User: The target is a bacterial helix-turn-helix domain protein: MAENWENRKTSPYMRPAEAAEYVRLSVSTLAQMRVEQRGPKYFKAGGRVLYRLSDLEEWVESRIYVGTGSSLPKGASN

The starting binder is a nanobody: QVQLQESGGGLVQAGGSLRLSCAASGTIPNFFFMGWYRQAPGKERELVASIFRSGRIKYADSVKGRFTISRDNAKNTVYLQMNSLKPEDTAVYYCAVIGLKRLDGLNIDVYWGQGTQVTVSS

This is the structural model for those sequences.
Amino acid sequence: MAENWENRKTSPYMRPAEAAEYVRLSVSTLAQMRVEQRGPKYFKAGGRVLYRLSDLEEWVESRIYVGTGSSLPKGASN
Amino acid sequence: QVQLQESGGGLVQAGGSLRLSCAASGTIPNFFFMGWYRQAPGKERELVASIFRSGRIKYADSVKGRFTISRDNAKNTVYLQMNSLKPEDTAVYYCAVIGLKRLDGLNIDVYWGQGTQVTVSS
């Protein structure tokens, strides 16, 4: 069985430091996004900020669409 | 540099099946996910299926239950098995591989394939 990136256990809930590392932002940038009410969804449990893995991944995926705009990439046409 | 080679498209009758393949050459820096997108004439490119670094898989609602994404890590290849095809599945299908950079908020490296045409006749 090939042990690659997809089979590594990743916590379904992450504190800000873990979340920042996962989406490759600084902790301070992620915190600023919370203050500005942008960025990945988060929630609080017992006064702590937490991120759900699926919300982090979906946020990254949504930025792909924004980052490429509405036009086709060069390699997309026939 | 990452290169993506797509194959498996073609013409098929409604109810039929096709299997798309996307082989990625080289190591993908800061890998985050691989996936399939599609674009029909006059429409924007839409996500069909993705598989994330975590192993999590996501499907568009319109293909759920009919399409299956899978990966062969040894070959660095992702597959899309498309069953029970419908005319509305007609589109150019693109493989995408995404890596992340840590600069300036979130800099996403998107590597696209050339696309493979899937045509489903009624």

Where do they meet?

Reply: The nanobody covers a hydrophobic patch that includes target Tyr22, Val23, Trp59, Val60 and Ile64. Its CDR2 loop faces the target's acidic Glu57, Glu58 and Glu61, while CDR1 and CDR3 both reach target Arg24. Numbering is sequential along each chain, with no antibody scheme. All structures and binding effects here are computed predictions, not laboratory measurements.

User: What does F33Y+F52S do to the nanobody?

Reply: The predicted effect is negative, so the starting design remains the baseline, the best so far. Tyr33 keeps the contacts of Phe33 with target Glu61 and Ile64, while Ser52 hydrogen-bonds to target Glu57 where a ring used to rest. The pose shifts, and although new contacts form, several hydrogen bonds disappear, including that from binder Ser50 to target Glu61. Neither replacement can be blamed alone.

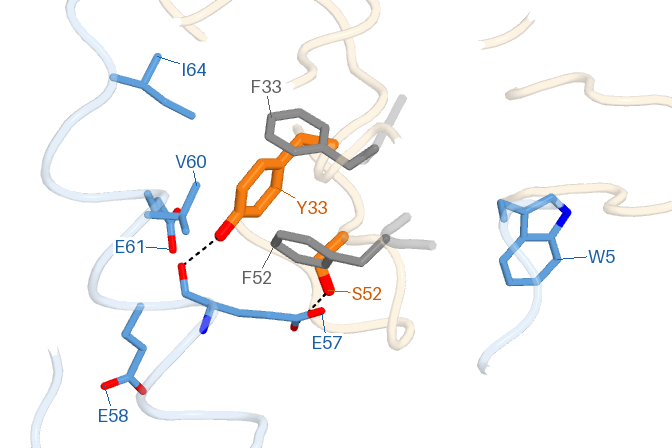
F33Y+F52S near target Glu57, Glu61 and Ile64, with old side chains gray, new ones orange and target residues blue. Throughout, dashed lines are the polar contacts of just the one model drawn; the text counts only contacts that most of the models share.

User: And F33S+I98V?

Reply: This pair has a positive predicted effect and enters the baseline. Ser33 gives up the ring's contacts with target Glu61 and Ile64, while Val98 still meets Ile64 as Ile98 did. The nanobody repositions, so smaller side chains may let it settle better against the helix, though their contributions cannot be separated.

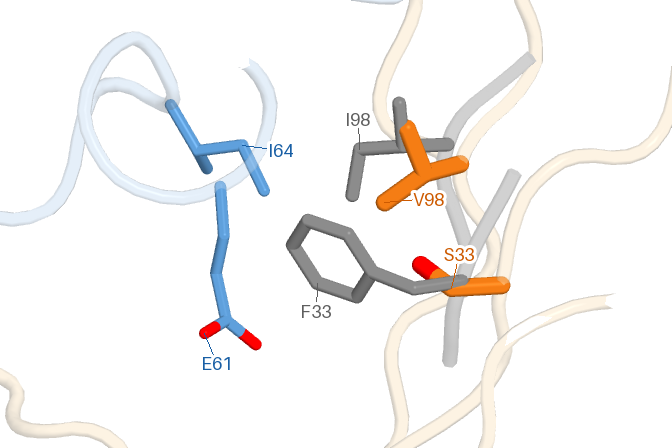
F33S+I98V beside target Glu61 and Ile64.

User: What happens with N30I?

Reply: Its predicted effect is negative, and Asn30 stays. Either side chain lies against target Arg24. Binder Leu106 gains a contact with target Leu25, but the backbone of binder Leu100 loses its hydrogen bond to Arg24, and binder Arg56 stops resting on target Glu58. The cost may therefore be indirect.

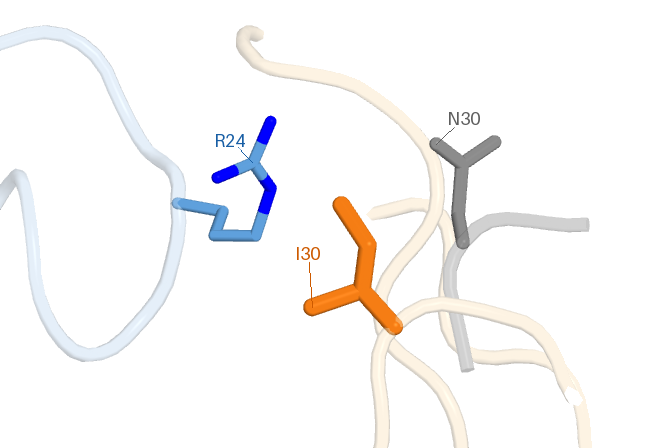
N30I beside target Arg24.

User: How does G105S fare?

Reply: The predicted effect is neutral, leaving the baseline unchanged. Gly105 in CDR3 only grazes target Leu25, and serine finds no lasting partner. A new hydrogen bond from the backbone of binder Lys101 to target Arg24 brings no evident benefit.

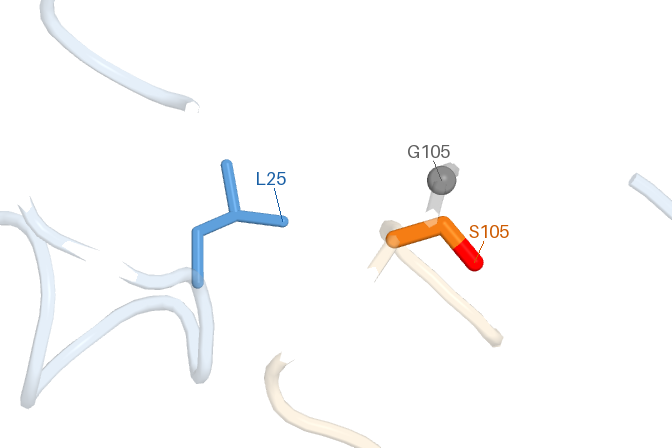
G105S near target Leu25.

User: What about F52D?

Reply: The predicted effect is strongly negative, so Phe52 is kept. In the baseline, this CDR2 ring lies across target Glu57 and Glu61. Aspartate removes that broad surface and puts a negative charge beside both glutamates, which probably repel it. The pose moves, and binder Leu47 and Ser50 lose their contacts with Glu61.

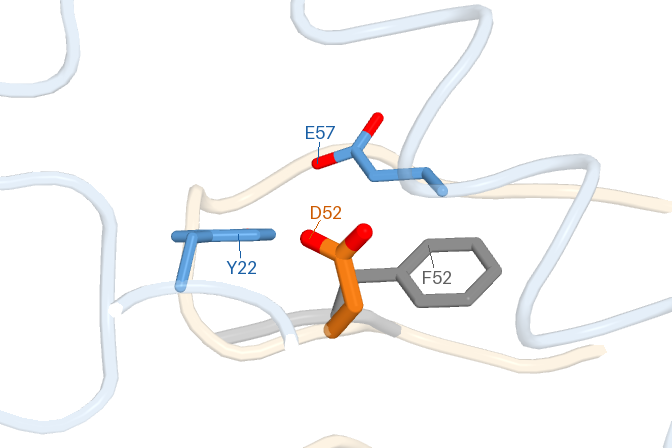
F52D near target Tyr22 and Glu57, with the old binder laid onto the new pose.

User: What does K58R do?

Reply: Here the predicted effect is positive, and Arg58 joins the baseline. Like lysine, it leans on target Glu58 and forms a salt bridge with target Glu61, although the pose shifts. The unchanged partners do not explain the gain; arginine's broader charged group may simply fit these acids better.

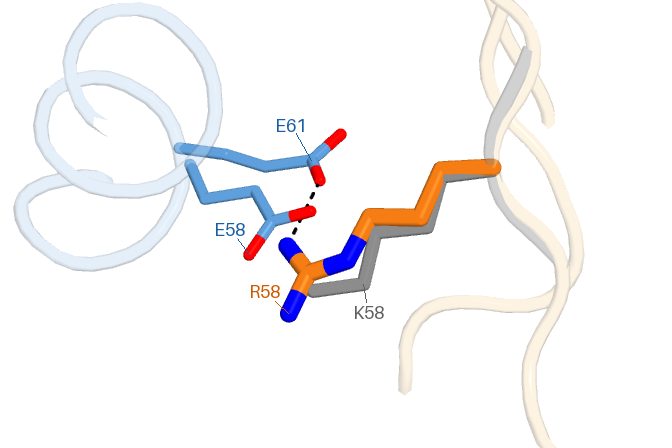
K58R beside target Glu58 and Glu61, with the old binder superimposed on the new pose.

User: And the step to L100A?

Reply: It has a large negative predicted effect and is dropped. Leu100 in CDR3 nestles against target Val23, Arg24 and Val60, whereas alanine reaches only Arg24. The pose changes, and binder Arg102 loses its salt bridge to target Glu21. Leaving the two valines without their hydrophobic partner is the likely main cost.

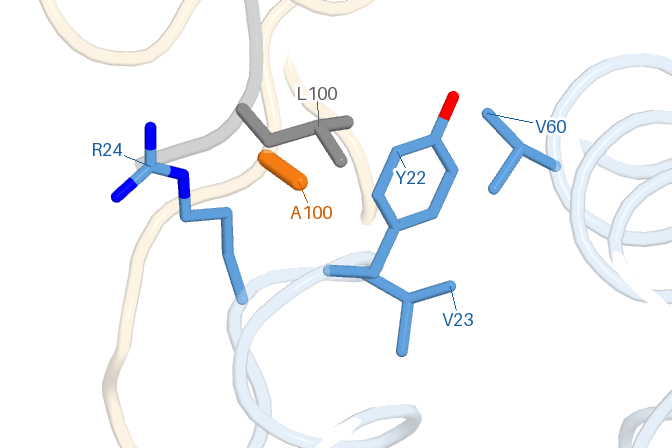
L100A among target Tyr22, Val23, Arg24 and Val60.

User: How does I108E turn out?

Reply: Negative in the prediction, so Ile108 remains. This CDR3 residue touches target Val60, Arg63 and Ile64, while glutamate keeps only Arg63, without forming a salt bridge. The nanobody shifts and loses contacts with target Glu21 and Arg24. A charged group seems poorly suited to this largely nonpolar spot.

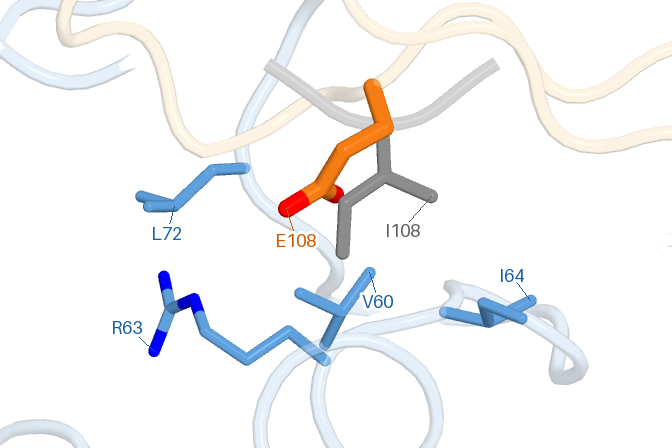
I108E near target Val60, Arg63 and Ile64.

User: What comes of R53Y?

Reply: The effect is predicted to be negative, and the baseline holds. Arg53 in CDR2 rests against target Tyr22, but tyrosine meets target Arg8 instead. As the pose shifts, binder Arg56 also stops lying against target Glu58. The new contact apparently fails to make up for the rearrangement.

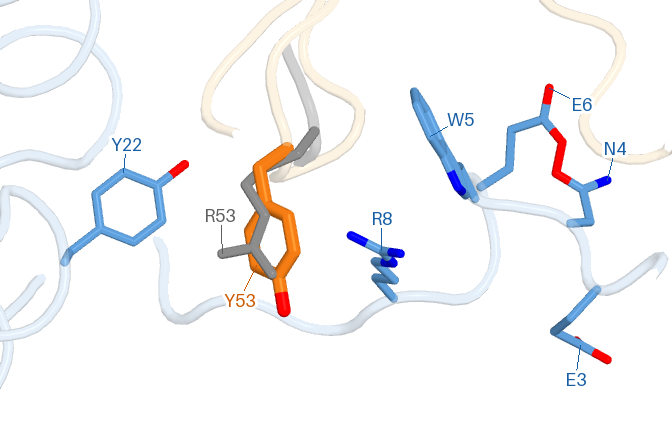
R53Y near target Trp5, Arg8 and Tyr22.

User: What about M34V+L100E?

Reply: Together they have a strongly negative predicted effect, and neither is kept. Position 34 has no stable target contact before or after. Glu100 gains a salt bridge to target Arg24 but abandons target Val23 and Val60, and in the altered pose binder Leu106 leaves target Trp59. Given L100A, losing leucine is the likelier cause, though M34V could contribute.

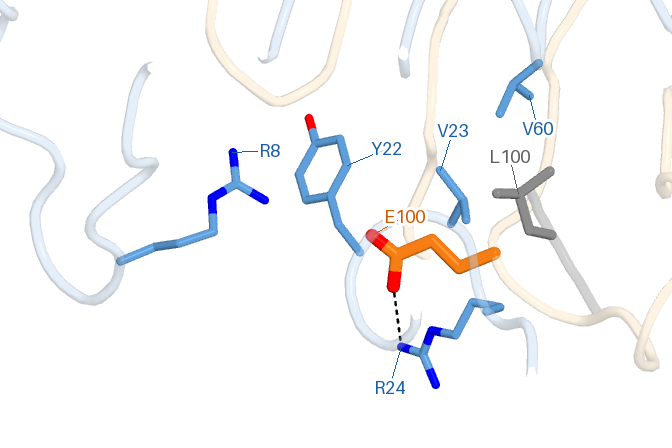
L100E among target Val23, Arg24 and Val60.

User: And N30Y+F52R?

Reply: The predicted effect is negative, so both are discarded. Tyr30 touches and hydrogen-bonds to target Arg24, as Asn30 does. Arg52 forms salt bridges with target Glu57 and Glu61, yet the pose moves, binder Leu47 and Ser50 lose Glu61, and binder Phe32 loses target Tyr22. Complementary charge may not make up for the ring's fit, but this step does not isolate either replacement.

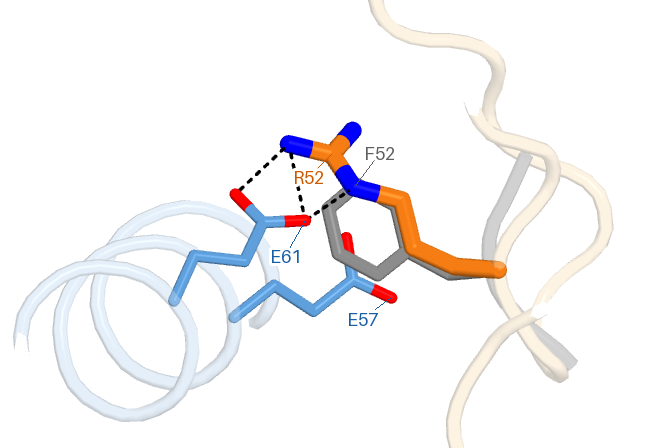
F52R beside target Glu57 and Glu61.

User: What does L103G do?

Reply: Its predicted effect is positive, and the baseline takes on Gly103. Both leucine and glycine merely brush target Arg24. Elsewhere, binder Leu106 gains target Val60 and framework Trp112 gains target Val66, while binder Asn30 stops resting on Arg24. Glycine's flexibility may help CDR3 settle, so that other residues make the useful contacts.

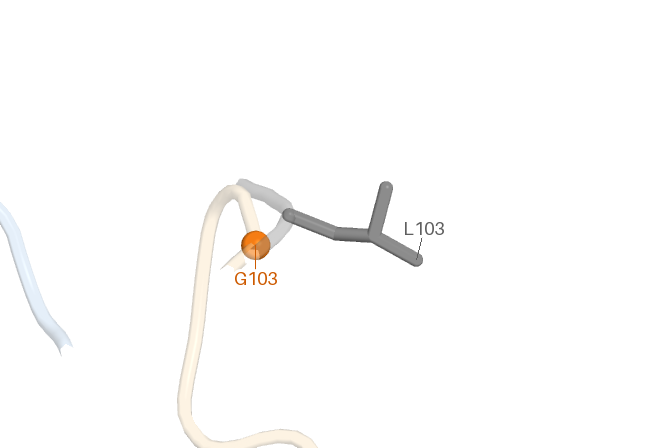
L103G, with no target residue close enough to draw.

User: How about N107S?

Reply: Essentially no effect is predicted, so Asn107 stays. Neither side chain at this CDR3 position engages the target consistently, and the other contacts are unchanged.

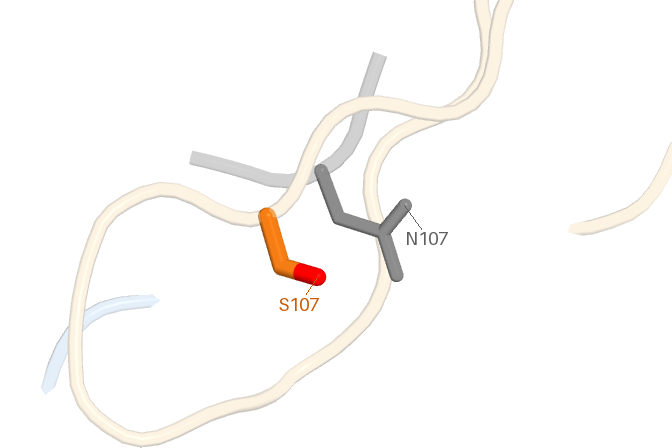
N107S, with no target residue near enough to show.

User: And G105T?

Reply: The predicted effect is neutral, and Gly105 is retained. Threonine, like glycine, only skims target Leu25. A hydrogen bond appears between the backbones of binder Gly103 and target Arg24 without a clear gain. Together with G105S, this suggests that the position tolerates small polar side chains.

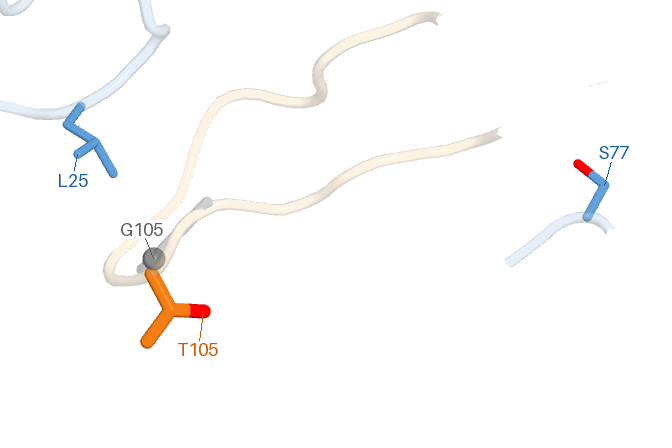
G105T near target Leu25 and Ser77.

User: What happens with R53I+G99F?

Reply: The pair is neutral in the prediction and is not adopted. In the current baseline, Arg53 sits near the like charge of target Arg24. Ile53 instead touches target Arg8 and Tyr22 and makes a backbone hydrogen bond with Arg8. Position 99 has no steady partner either way, and binder Trp112 loses target Val66. Gains and losses may cancel.

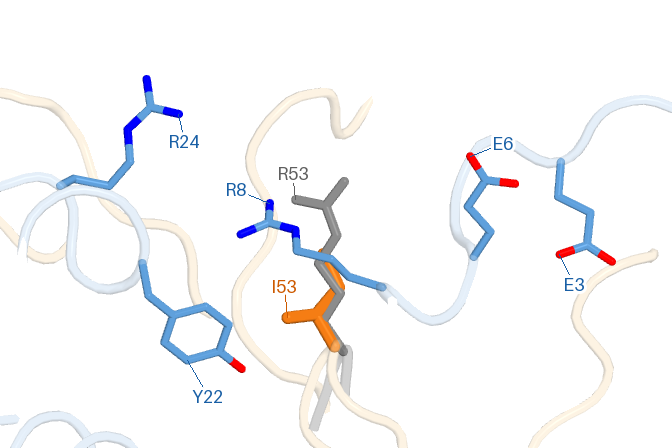
R53I near target Arg8, Tyr22 and Arg24.

User: How does F52N+K101A fare?

Reply: A large negative effect is predicted, and the baseline stands. Asn52 trades the ring's contacts with target Glu57 and Glu61 for a hydrogen bond to Glu57. Position 101 hardly reaches target Arg24 as either lysine or alanine. Despite gains elsewhere, binder Leu47 and Ser50 again lose Glu61, and binder Ser54 leaves target Leu53. The resemblance to F52D points to position 52, without clearing K101A.

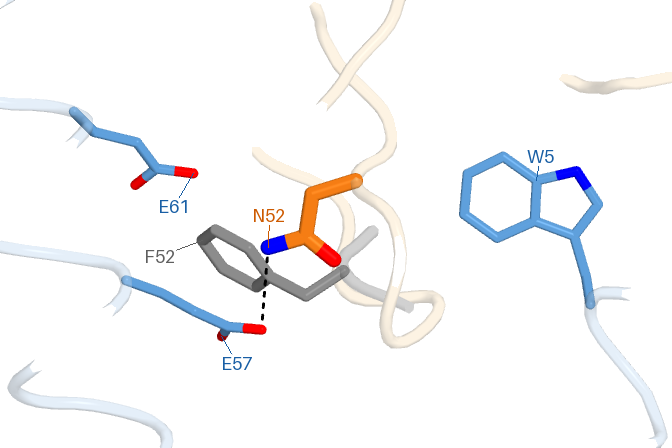
F52N near target Trp5, Glu57 and Glu61.

User: What about P29D+N107S?

Reply: The predicted effect is neutral, so neither is carried forward. Position 29 in CDR1 and position 107 in CDR3 lack persistent target contacts before and after. Binder Asn30 returns to lie against target Arg24, with no apparent advantage.

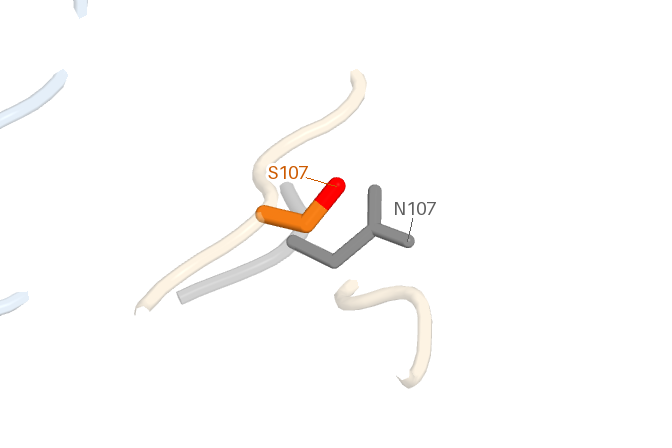
N107S, with no target residue within drawing range.

User: And F32M?

Reply: That replacement has a negative predicted effect, so Phe32 stays. Its CDR1 ring spans target Tyr22, Glu57 and Val60, while methionine holds only Tyr22. Binder Arg58 also loses a salt bridge to target Glu58, and binder Trp112 leaves target Val66. A narrow, flexible chain seems unable to fill the ring's space, even though it is hydrophobic.

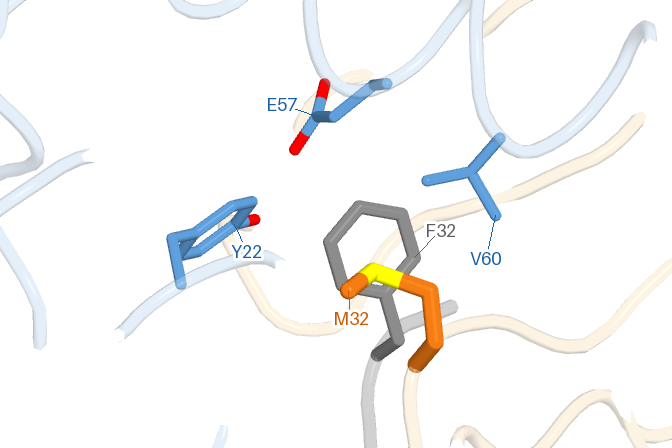
F32M beside target Tyr22, Glu57 and Val60.

User: Which design is best overall?

Reply: The one carrying F33S+K58R+I98V+L103G: QVQLQESGGGLVQAGGSLRLSCAASGTIPNFFSMGWYRQAPGKERELVASIFRSGRIRYADSVKGRFTISRDNAKNTVYLQMNSLKPEDTAVYYCAVVGLKRGDGLNIDVYWGQGTQVTVSS

Relative to the start, the combined predicted effect is strongly positive, and the interface is modelled with confidence.

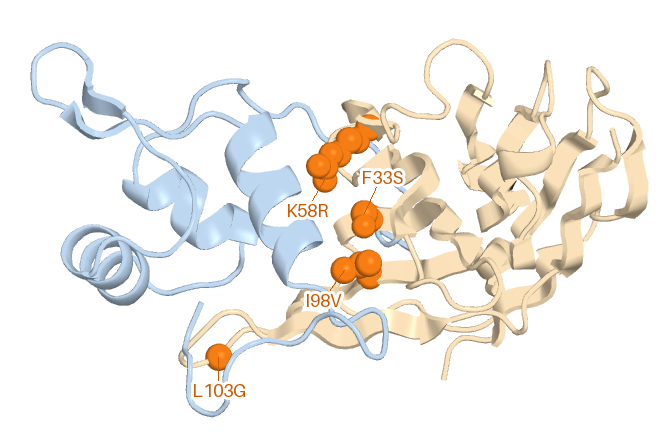
The whole final complex, with the target pale blue, the binder pale orange and side chains that differ from the start as orange spheres.

User: What does this target want from a binder?

Reply: The predictions favor well-fitted hydrophobic side chains at the center: Phe32 against target Tyr22 and Val60, Leu100 against target Val23 and Val60, and Ile108 against target Arg63 and Ile64. Along the target's acidic Glu57, Glu58 and Glu61, they favor an aromatic ring at binder position 52 and arginine over lysine at 58. Binder Ser50, Ser54 and Arg56 add hydrogen bonds and salt bridges there, though no step tests them directly.

The predictions also favor the smaller Ser33 and Val98 as a pair, and glycine at 103, while the replacements tried at binder positions 105 and 107 matter little. They argue against shortening Leu100, putting acids at 52, 100 or 108, and using isoleucine at 30, methionine at 32 or tyrosine at 53. Designs that exchange the fit of Phe52 or Leu100 for a hydrogen bond or salt bridge are consistently predicted to fare worse.